# Fitting a minibinder to a DUF1573 domain

The chemical problem at this site was to cover exposed β-strands where small and hydrophobic side chains lie among lysines, an arginine and acidic residues. Burying such a surface can help binding, but polar groups that lose their water need new partners. The target was a DUF1573 domain-containing protein from Chitinophagaceae, and the binder had 64 residues, with two helices joined by a loop. All structures and outcomes here were computed, and none was measured.

Target sequence: MMRSFLILISAATIFMSCGNNEQAAAPQQPAAVDSSKLTAVQWLDSTVNFGSINMGEKIEVKFRFKNTGSQPLMIQSVKAGCGCTAPDYTKEAIPPGGEGEVTGAFDSNKVSEGEVRKTISVVMNTKPYPDHILVFSGTVRKAQ

Starting binder: QIYLEIMAEFLDRFIREFDAESDRRARQGRGVQDSEFFNEFKRQFIQERGPEYERRYERRLAAQ

Folding the sequences together gives this model.
């Protein structure tokens, strides 16, 4: 009996930005994924508050992680939700027990003053799911 | 592979729409930093956009 793709989307997608929920009922990835090459990640930073900055400032936010599995970890893609953020990441495979990072260069000229909440998506060879959402937030003060 | 491709497209759409909605709320003087905003947006996004991406997935399977 085949599960619909919609059930898989609603159960699995868009974790990790809003807390540590080990009991989320994520579906298994389709059987075509070779699980012998998958590893595990521990995000040391998954939500970052940059505090308060003045309009016109540019800052870097950093999200560190550790490969806690037994296979090399490879970041497959990193994308920002806003043109205000230029993402970057560790390009090399991270060995078991190793650390890597994802960064975002945030340009406050490209947003309105006030509260900020932005996202970065990361795809890795991790189980139970490859998708990860990173969040940064803070406040941009009025230009004088 | 098709599943992962469609999921990547869906996630790309989610982060772009979330960041845009966050900016809109901030311009309106609304708070954006609590988990309720993010979780409710996620719920609505799946409901509104999920069917389209399910159709994309099924179409690409059929084209194999």
């Amino acid at each position: 009996m085949m599960r619909s793709f919609l059930i898989l989307i609603s159960a699995a997608t868009i974790f990790m930005s809003c807390g540590n929920n080990e009991q989320a009922a994520a579906p298994q990835q389709p059987a075509a994924v070779d699980s012998s090459k998958l590893t595990a990640v521990q995000w040391l930073d998954s939500t970052v508050n940059f505090g308060s900055i003045n309009m016109g400032e540019k800052i870097e936010v950093k999200f560190r992680f550790k490969n806690t599995g037994s296979q090399p970890l490879m970041i497959q893609s990193v994308k920002a939700g806003c043109g205000c953020t230029a993402p970057d990441y560790t390009k090399e495979a991270i060995p078991p027990g190793g650390e890597g990072e994802v960064t975002g260069a945030f340009d406050s000229n490209k947003v309105s003053e006030g509260e900020v909440r932005k996202t970065i998506s990361v795809v890795m060879n991790t189980k139970p799911y490859p998708d990860h959402i990173l969040v940064f937030s803070g406040t941009v003060r009025k230009a004088q | 592979q098709i599943y992962l491709e469609i999921m990547a497209e869906f996630l790309d759409r989610f982060i772009r729409e979330f960041d845009a909605e966050s900016d809109r709320r901030a311009r309106q003087g609304r708070g954006v930093q609590d988990s309720e905003f993010f979780n409710e947006f996620k719920r609505q996004f799946i409901q509104e956009r999920g069917p389209e991406y399910e159709r994309r997935y099924e179409r690409r399977l059929a084209a194999q």

Each step made its replacements in the running best binder and was compared with it.

## Step 1: E54→L + Y57→F

In the binder's second helix, E54 lay against target F5 and L6, while Y57 had no steady partner. The variant was predicted to bind about as well as the start, which remained the running best. The pose shifted, L54 met target I7 and S10, and F57 stayed unengaged. The leucine apparently just traded one set of contacts for another.

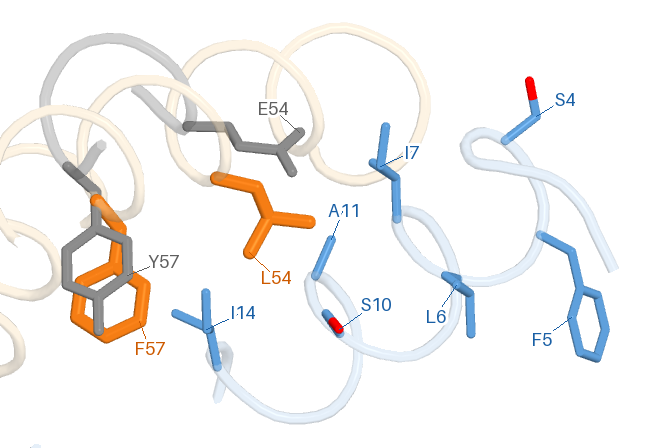
E54→L + Y57→F near target F5, L6, I7 and S10, with old side chains gray, new ones orange and target residues blue. These views use one predicted model apiece and draw its polar contacts as dashes; the discussion ignores those that don't recur across predictions.

## Step 2: I15→Q + Q33→E

The binder's first helix rested I15 on target K79, A80, G81, T119 and S121. Loop residue Q33 contacted target E115 and S137 and hydrogen-bonded to R117 and G138. The pair sharply decreased predicted affinity and was dropped. No reliable pose emerged. A longer polar side chain at 15 may have fitted poorly, or E33 may have repelled target E115.

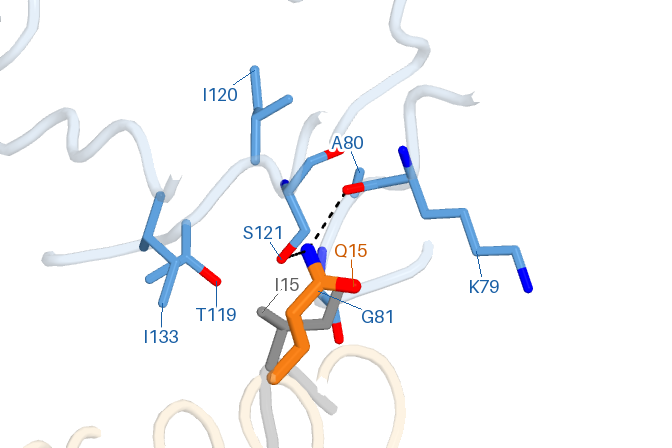
I15→Q near target K79, G81, T119 and S121.

## Step 3: Y3→I + F14→Q

In the first helix, Y3 contacted target F5, L8 and P30, and F14 had no lasting contact. With both replaced, the modelled complex was weaker, so neither was kept. I3 retained target F5 and L8 but lost P30, and Q14 only grazed T13 and I133. Losing aromatic surface at either position could explain it.

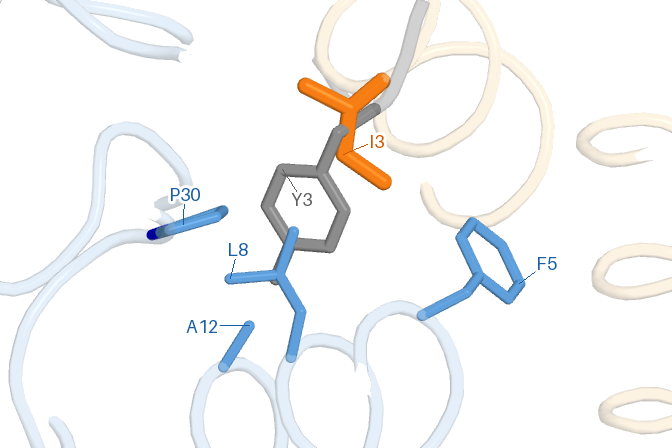
Y3→I near target F5, L8 and P30.

## Step 4: I15→M + V32→A

Binder I15 covered the patch around target G81 and T119, while loop residue V32 lay against E115 and R117, its backbone bonding to E115. The prediction was a far worse binder, which was discarded. It had no dependable pose. Both replacements removed β-branching, and either might have spoiled a close fit.

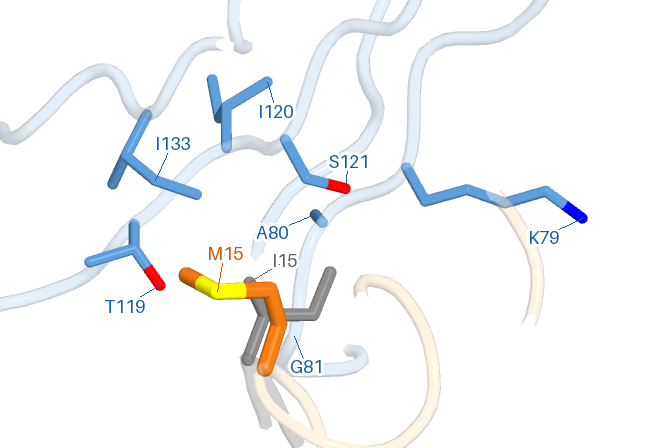
I15→M near target A80, G81, T119 and S121.

## Step 5: G31→S + Q33→L

In the binder's loop, G31 only brushed target E115, and Q33 reached E115, R117, S137 and G138. This variant was predicted to be a stronger binder and became the running best. S31 hydrogen-bonded to target E115. L33 kept the E115 contact and the backbone bond to R117, and binder V32 gained target V116. The serine plausibly helped by partnering the carboxylate and stiffening the loop, though it was not tested alone.

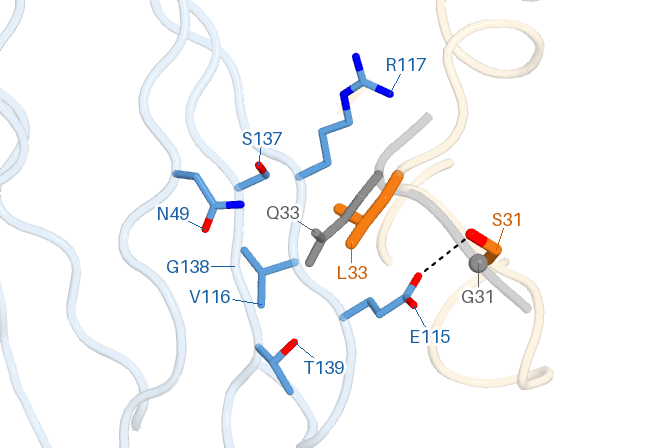
G31→S + Q33→L near target E115, V116, R117 and S137.

## Step 6: A8→L + D34→L

A8, in the first helix, was barely in reach of target V123, and the backbone of loop residue D34 bonded to target R117. The change greatly lowered predicted affinity and was rejected. The model could not place this binder reliably. Leucine might have crowded position 8, or removed a useful negative charge near target R117.

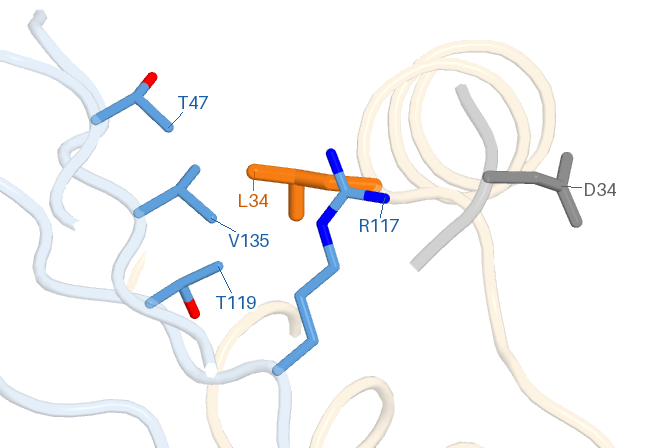
D34→L near target R117, T119 and V135, with the variant laid onto the earlier pose.

## Step 7: S35→E + F38→R

In the second helix, S35 skimmed target R117, and F38 lightly touched R117, T119, I133 and V135. With these replacements the computed complex was much weaker, and the running best stood. E35 found no steady partner, R38 pressed against target R117, and binder S22 lost its bond to that residue's backbone. Repulsion between the arginines was a likely contributor.

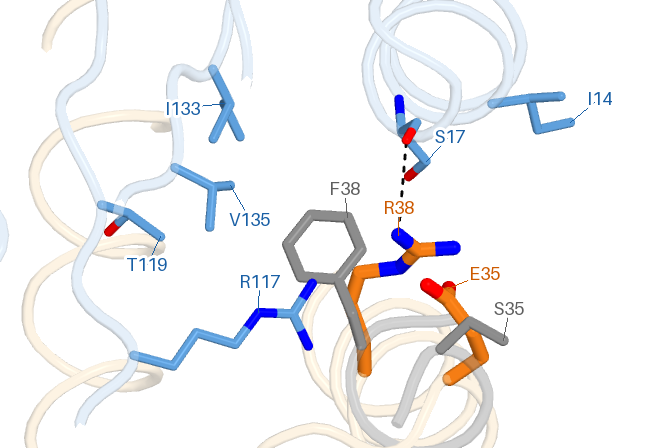
S35→E + F38→R near target R117, T119, I133 and V135.

## Step 8: L4→F + F38→H

Binder L4, early in the first helix, sat on target P130, and F38 loosely covered the strands around I133. The result was a worse predicted binder, also set aside. F4 kept target P130, whereas H38 made only glancing contact with S17 and R117. Together with the arginine result, this suggested that position 38 suited a nonpolar side chain.

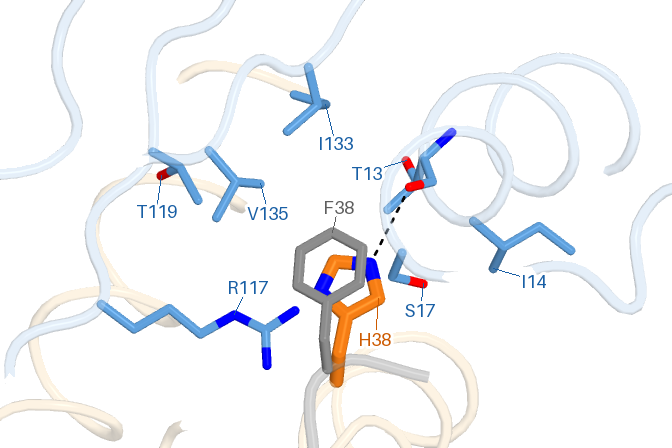
F38→H near target S17, R117, I133 and V135.

## Step 9: Y3→I + V32→E

Binder Y3 now touched target P30 and P130. V32 contacted target E115, V116 and R117, with backbone bonds to E115 and R117. The variant was predicted to bind far more weakly and was not kept. I3 met target F5, L8 and P30, while E32 retained only the backbone bond to E115. Binder D23 lost its salt bridge to target K118, and S31 and D34 lost their hydrogen bonds. An acid beside target E115 probably unsettled the loop, although Y3→I may also have hurt.

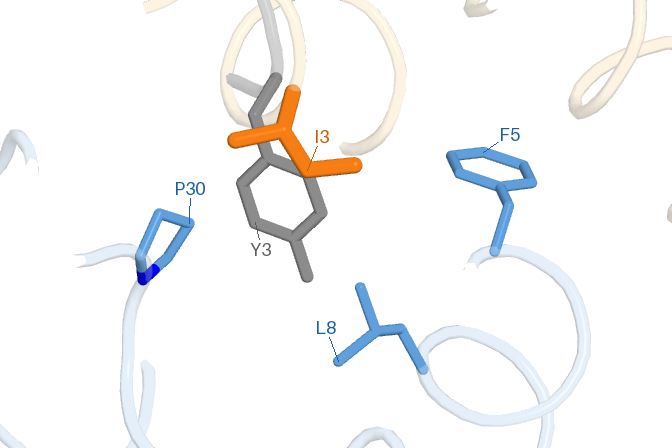
Y3→I near target F5, L8 and P30, with the old binder laid onto the new pose.

## Step 10: Y3→F + L33→K

Binder Y3 rested on target P30 and P130, and L33 on E115, with a backbone bond to R117. The change left predicted affinity essentially unaltered and was not adopted. F3 contacted target F5, L8 and P30. K33 kept leucine's contacts, reached G138 and hydrogen-bonded to T139. Neither the tyrosine hydroxyl nor the leucine seemed essential.

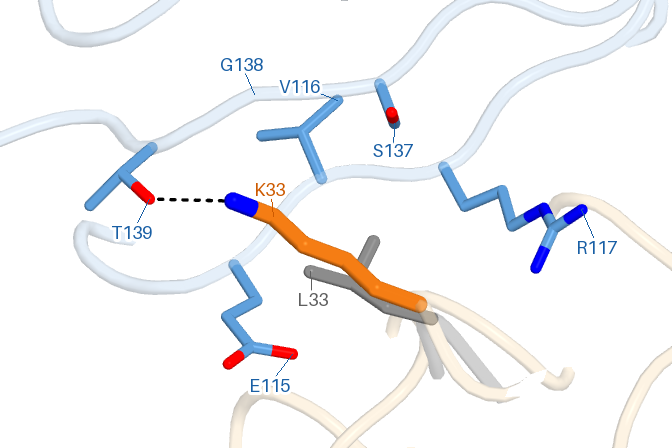
L33→K near target E115, R117, G138 and T139.

## Step 11: D19→W + V32→W

D19, in the first helix, nestled against target G81, C82 and K118, bonding to the C82 and T119 backbones and the T119 side chain. Binder V32 lay along target E115 to R117. The modelled complex was far weaker, and both replacements were dropped. No convincing pose remained. Tryptophan could not have reproduced the carboxylate's bonds, and its bulk may have obstructed either position.

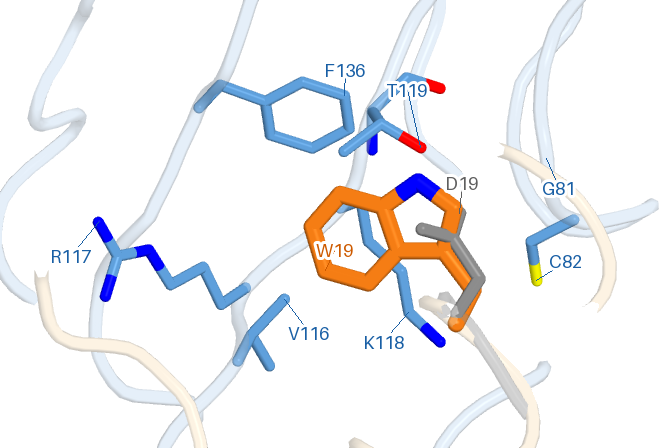
D19→W near target G81, C82, K118 and T119, with the variant laid onto the earlier pose.

## Step 12: I15→V + E54→Q

Binder I15 spanned target K79, A80, G81, T119 and S121, while E54 no longer had a steady partner. The prediction was a better binder, and it became the running best. In a shifted pose, V15 contacted target G81, T119, I120 and S121. Q54 lay against target P27 and Q28 and bonded to the Q28 backbone, and binder Y3 also gained both residues. The shorter valine may have let the helix settle, or the new amide may have secured the target's loop.

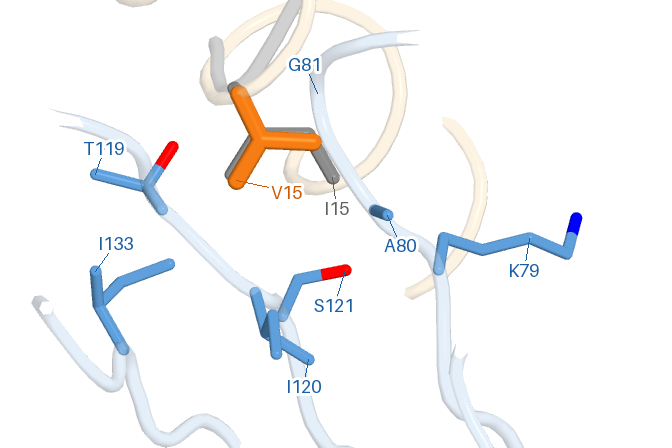
I15→V near target G81, T119, I120 and S121.

## Step 13: V15→A + V32→D

Binder V15 sat on target G81 and T119 to S121, and V32 held E115 and R117. This variant was expected to bind much more weakly and was discarded. A15 barely reached its patch, D32 only brushed target E115, and binder S31 lost its bond there. Lost packing and another acid beside target E115 were both plausible causes.

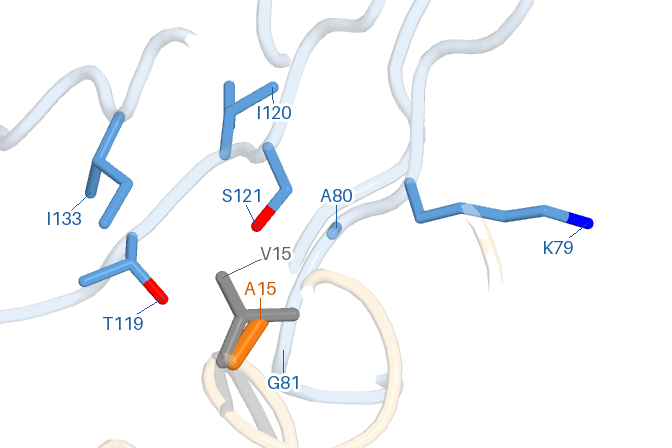
V15→A near target A80, G81, T119 and S121.

## Step 14: M7→F + Q54→T

M7, in the first helix, touched target P27 and D131, while binder Q54 engaged P27 and Q28. The change decreased predicted affinity and was not carried forward. F7 contacted target P130 and D131, T54 had no stable contact, and binder Y3 lost P27 and Q28. Releasing that target loop probably accounted for the decline, though either replacement could have caused it.

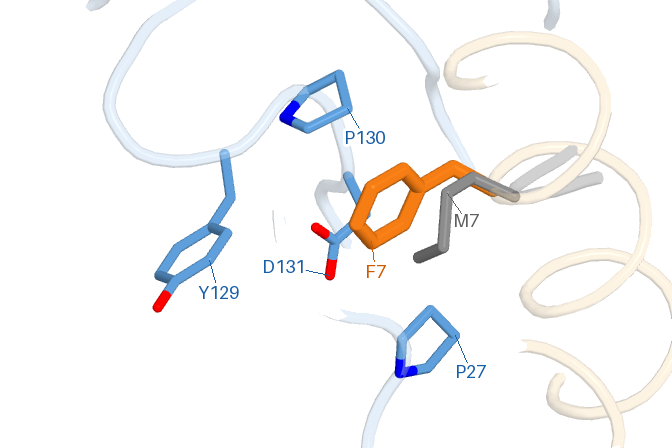
M7→F near target P27, P130 and D131.

## Step 15: L11→I + V15→S

In the first helix, L11 lay on target S121 and D131, and V15 on G81 and T119 to S121. With both replaced, the computed complex was about as tight, so the running best stayed. I11 added target I133 and a backbone bond to S121, and S15 hydrogen-bonded to T119 and S121. These gains may have offset the lost valine packing.

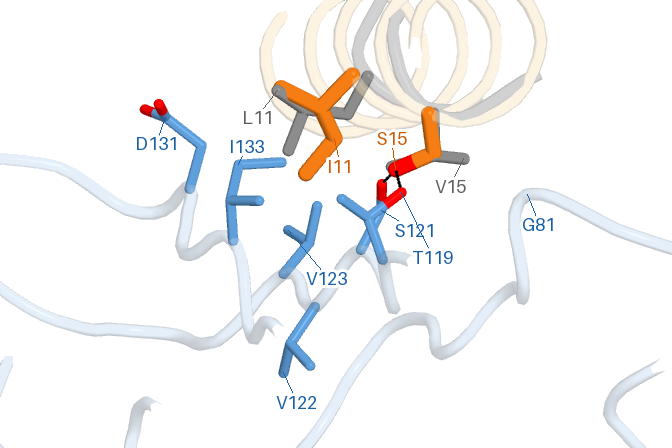
L11→I + V15→S near target T119, S121, D131 and I133.

## Step 16: L33→Q + I46→T

Binder L33 touched target E115, and I46, in the second helix, rested on A25 and A26. The prediction showed no real change in binding, and neither replacement was kept. Q33 hydrogen-bonded to target V116, R117, S137 and G138, and T46 preserved isoleucine's contacts. That glutamine could return hinted that G31→S had mattered more in step 5.

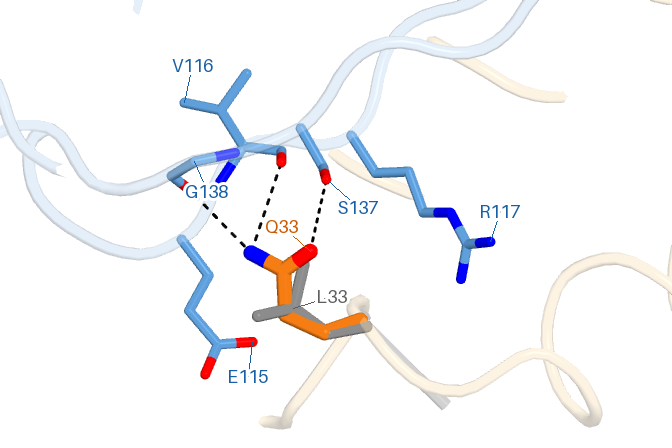
L33→Q near target V116, R117, S137 and G138.

## Step 17: E5→T + S22→Y

In the first helix, E5 grazed target Q76, and S22 bonded to the backbone of target R117. The variant was predicted to be a far weaker binder and was rejected. T5 still only grazed Q76, while Y22 leaned on R117 without the bond. Binder D19 lost its bond to target C82, F18 lost R117, and V15 lost I120. The ring probably wedged the helix away, and a new salt bridge from binder D34 to target R117 did not compensate.

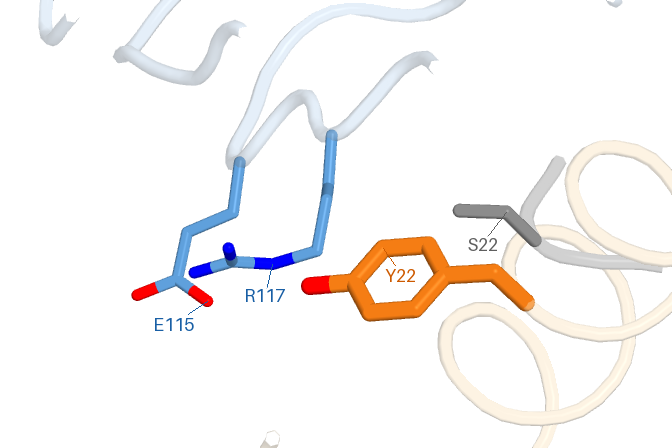
S22→Y near target E115 and R117.

## What the predictions favor

The overall best came from step 12 and carried I15→V + G31→S + Q33→L + E54→Q. It was predicted to bind far better than the start, with a confidently modelled interface.

Final binder: QIYLEIMAEFLDRFVREFDAESDRRARQGRSVLDSEFFNEFKRQFIQERGPEYQRRYERRLAAQ

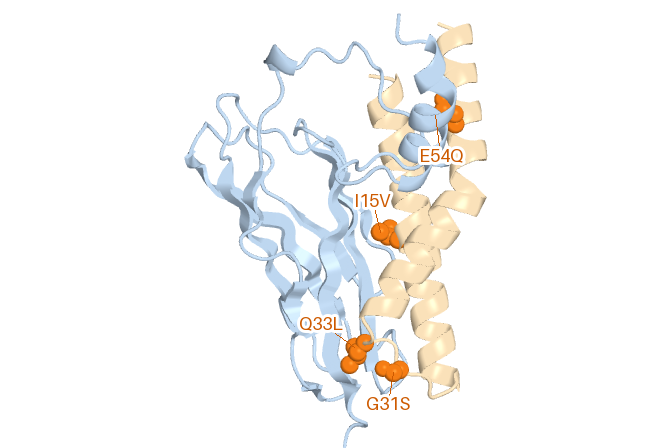
The final complex, with the target pale blue, the binder pale orange and side chains that differ from the start as orange spheres.

Because replacements came in pairs, preferences at single positions remained inferences. The predictions favored a first helix fitted closely to the target's strands, with leucine or isoleucine at binder position 11 and a compact side chain at 15, either valine for packing or serine for hydrogen bonds. Binder D19 and S22 supplied short polar groups for the target backbone, and D23 paired with target K118.

In the binder's loop, the models favored S31, V32 and D34 along target E115 to R117, while position 33 accepted leucine, lysine or glutamine. Elsewhere they favored an aromatic residue at binder position 3, phenylalanine at 38 over target I133 and V135, and M7 and Q54 against the target's loop around P27.

The changes to avoid, judging by predicted binding, were bulky rings at binder positions 19 and 22, glutamine, methionine or alanine at 15, a positive charge at 38, and loss of V32, especially to an acid beside target E115.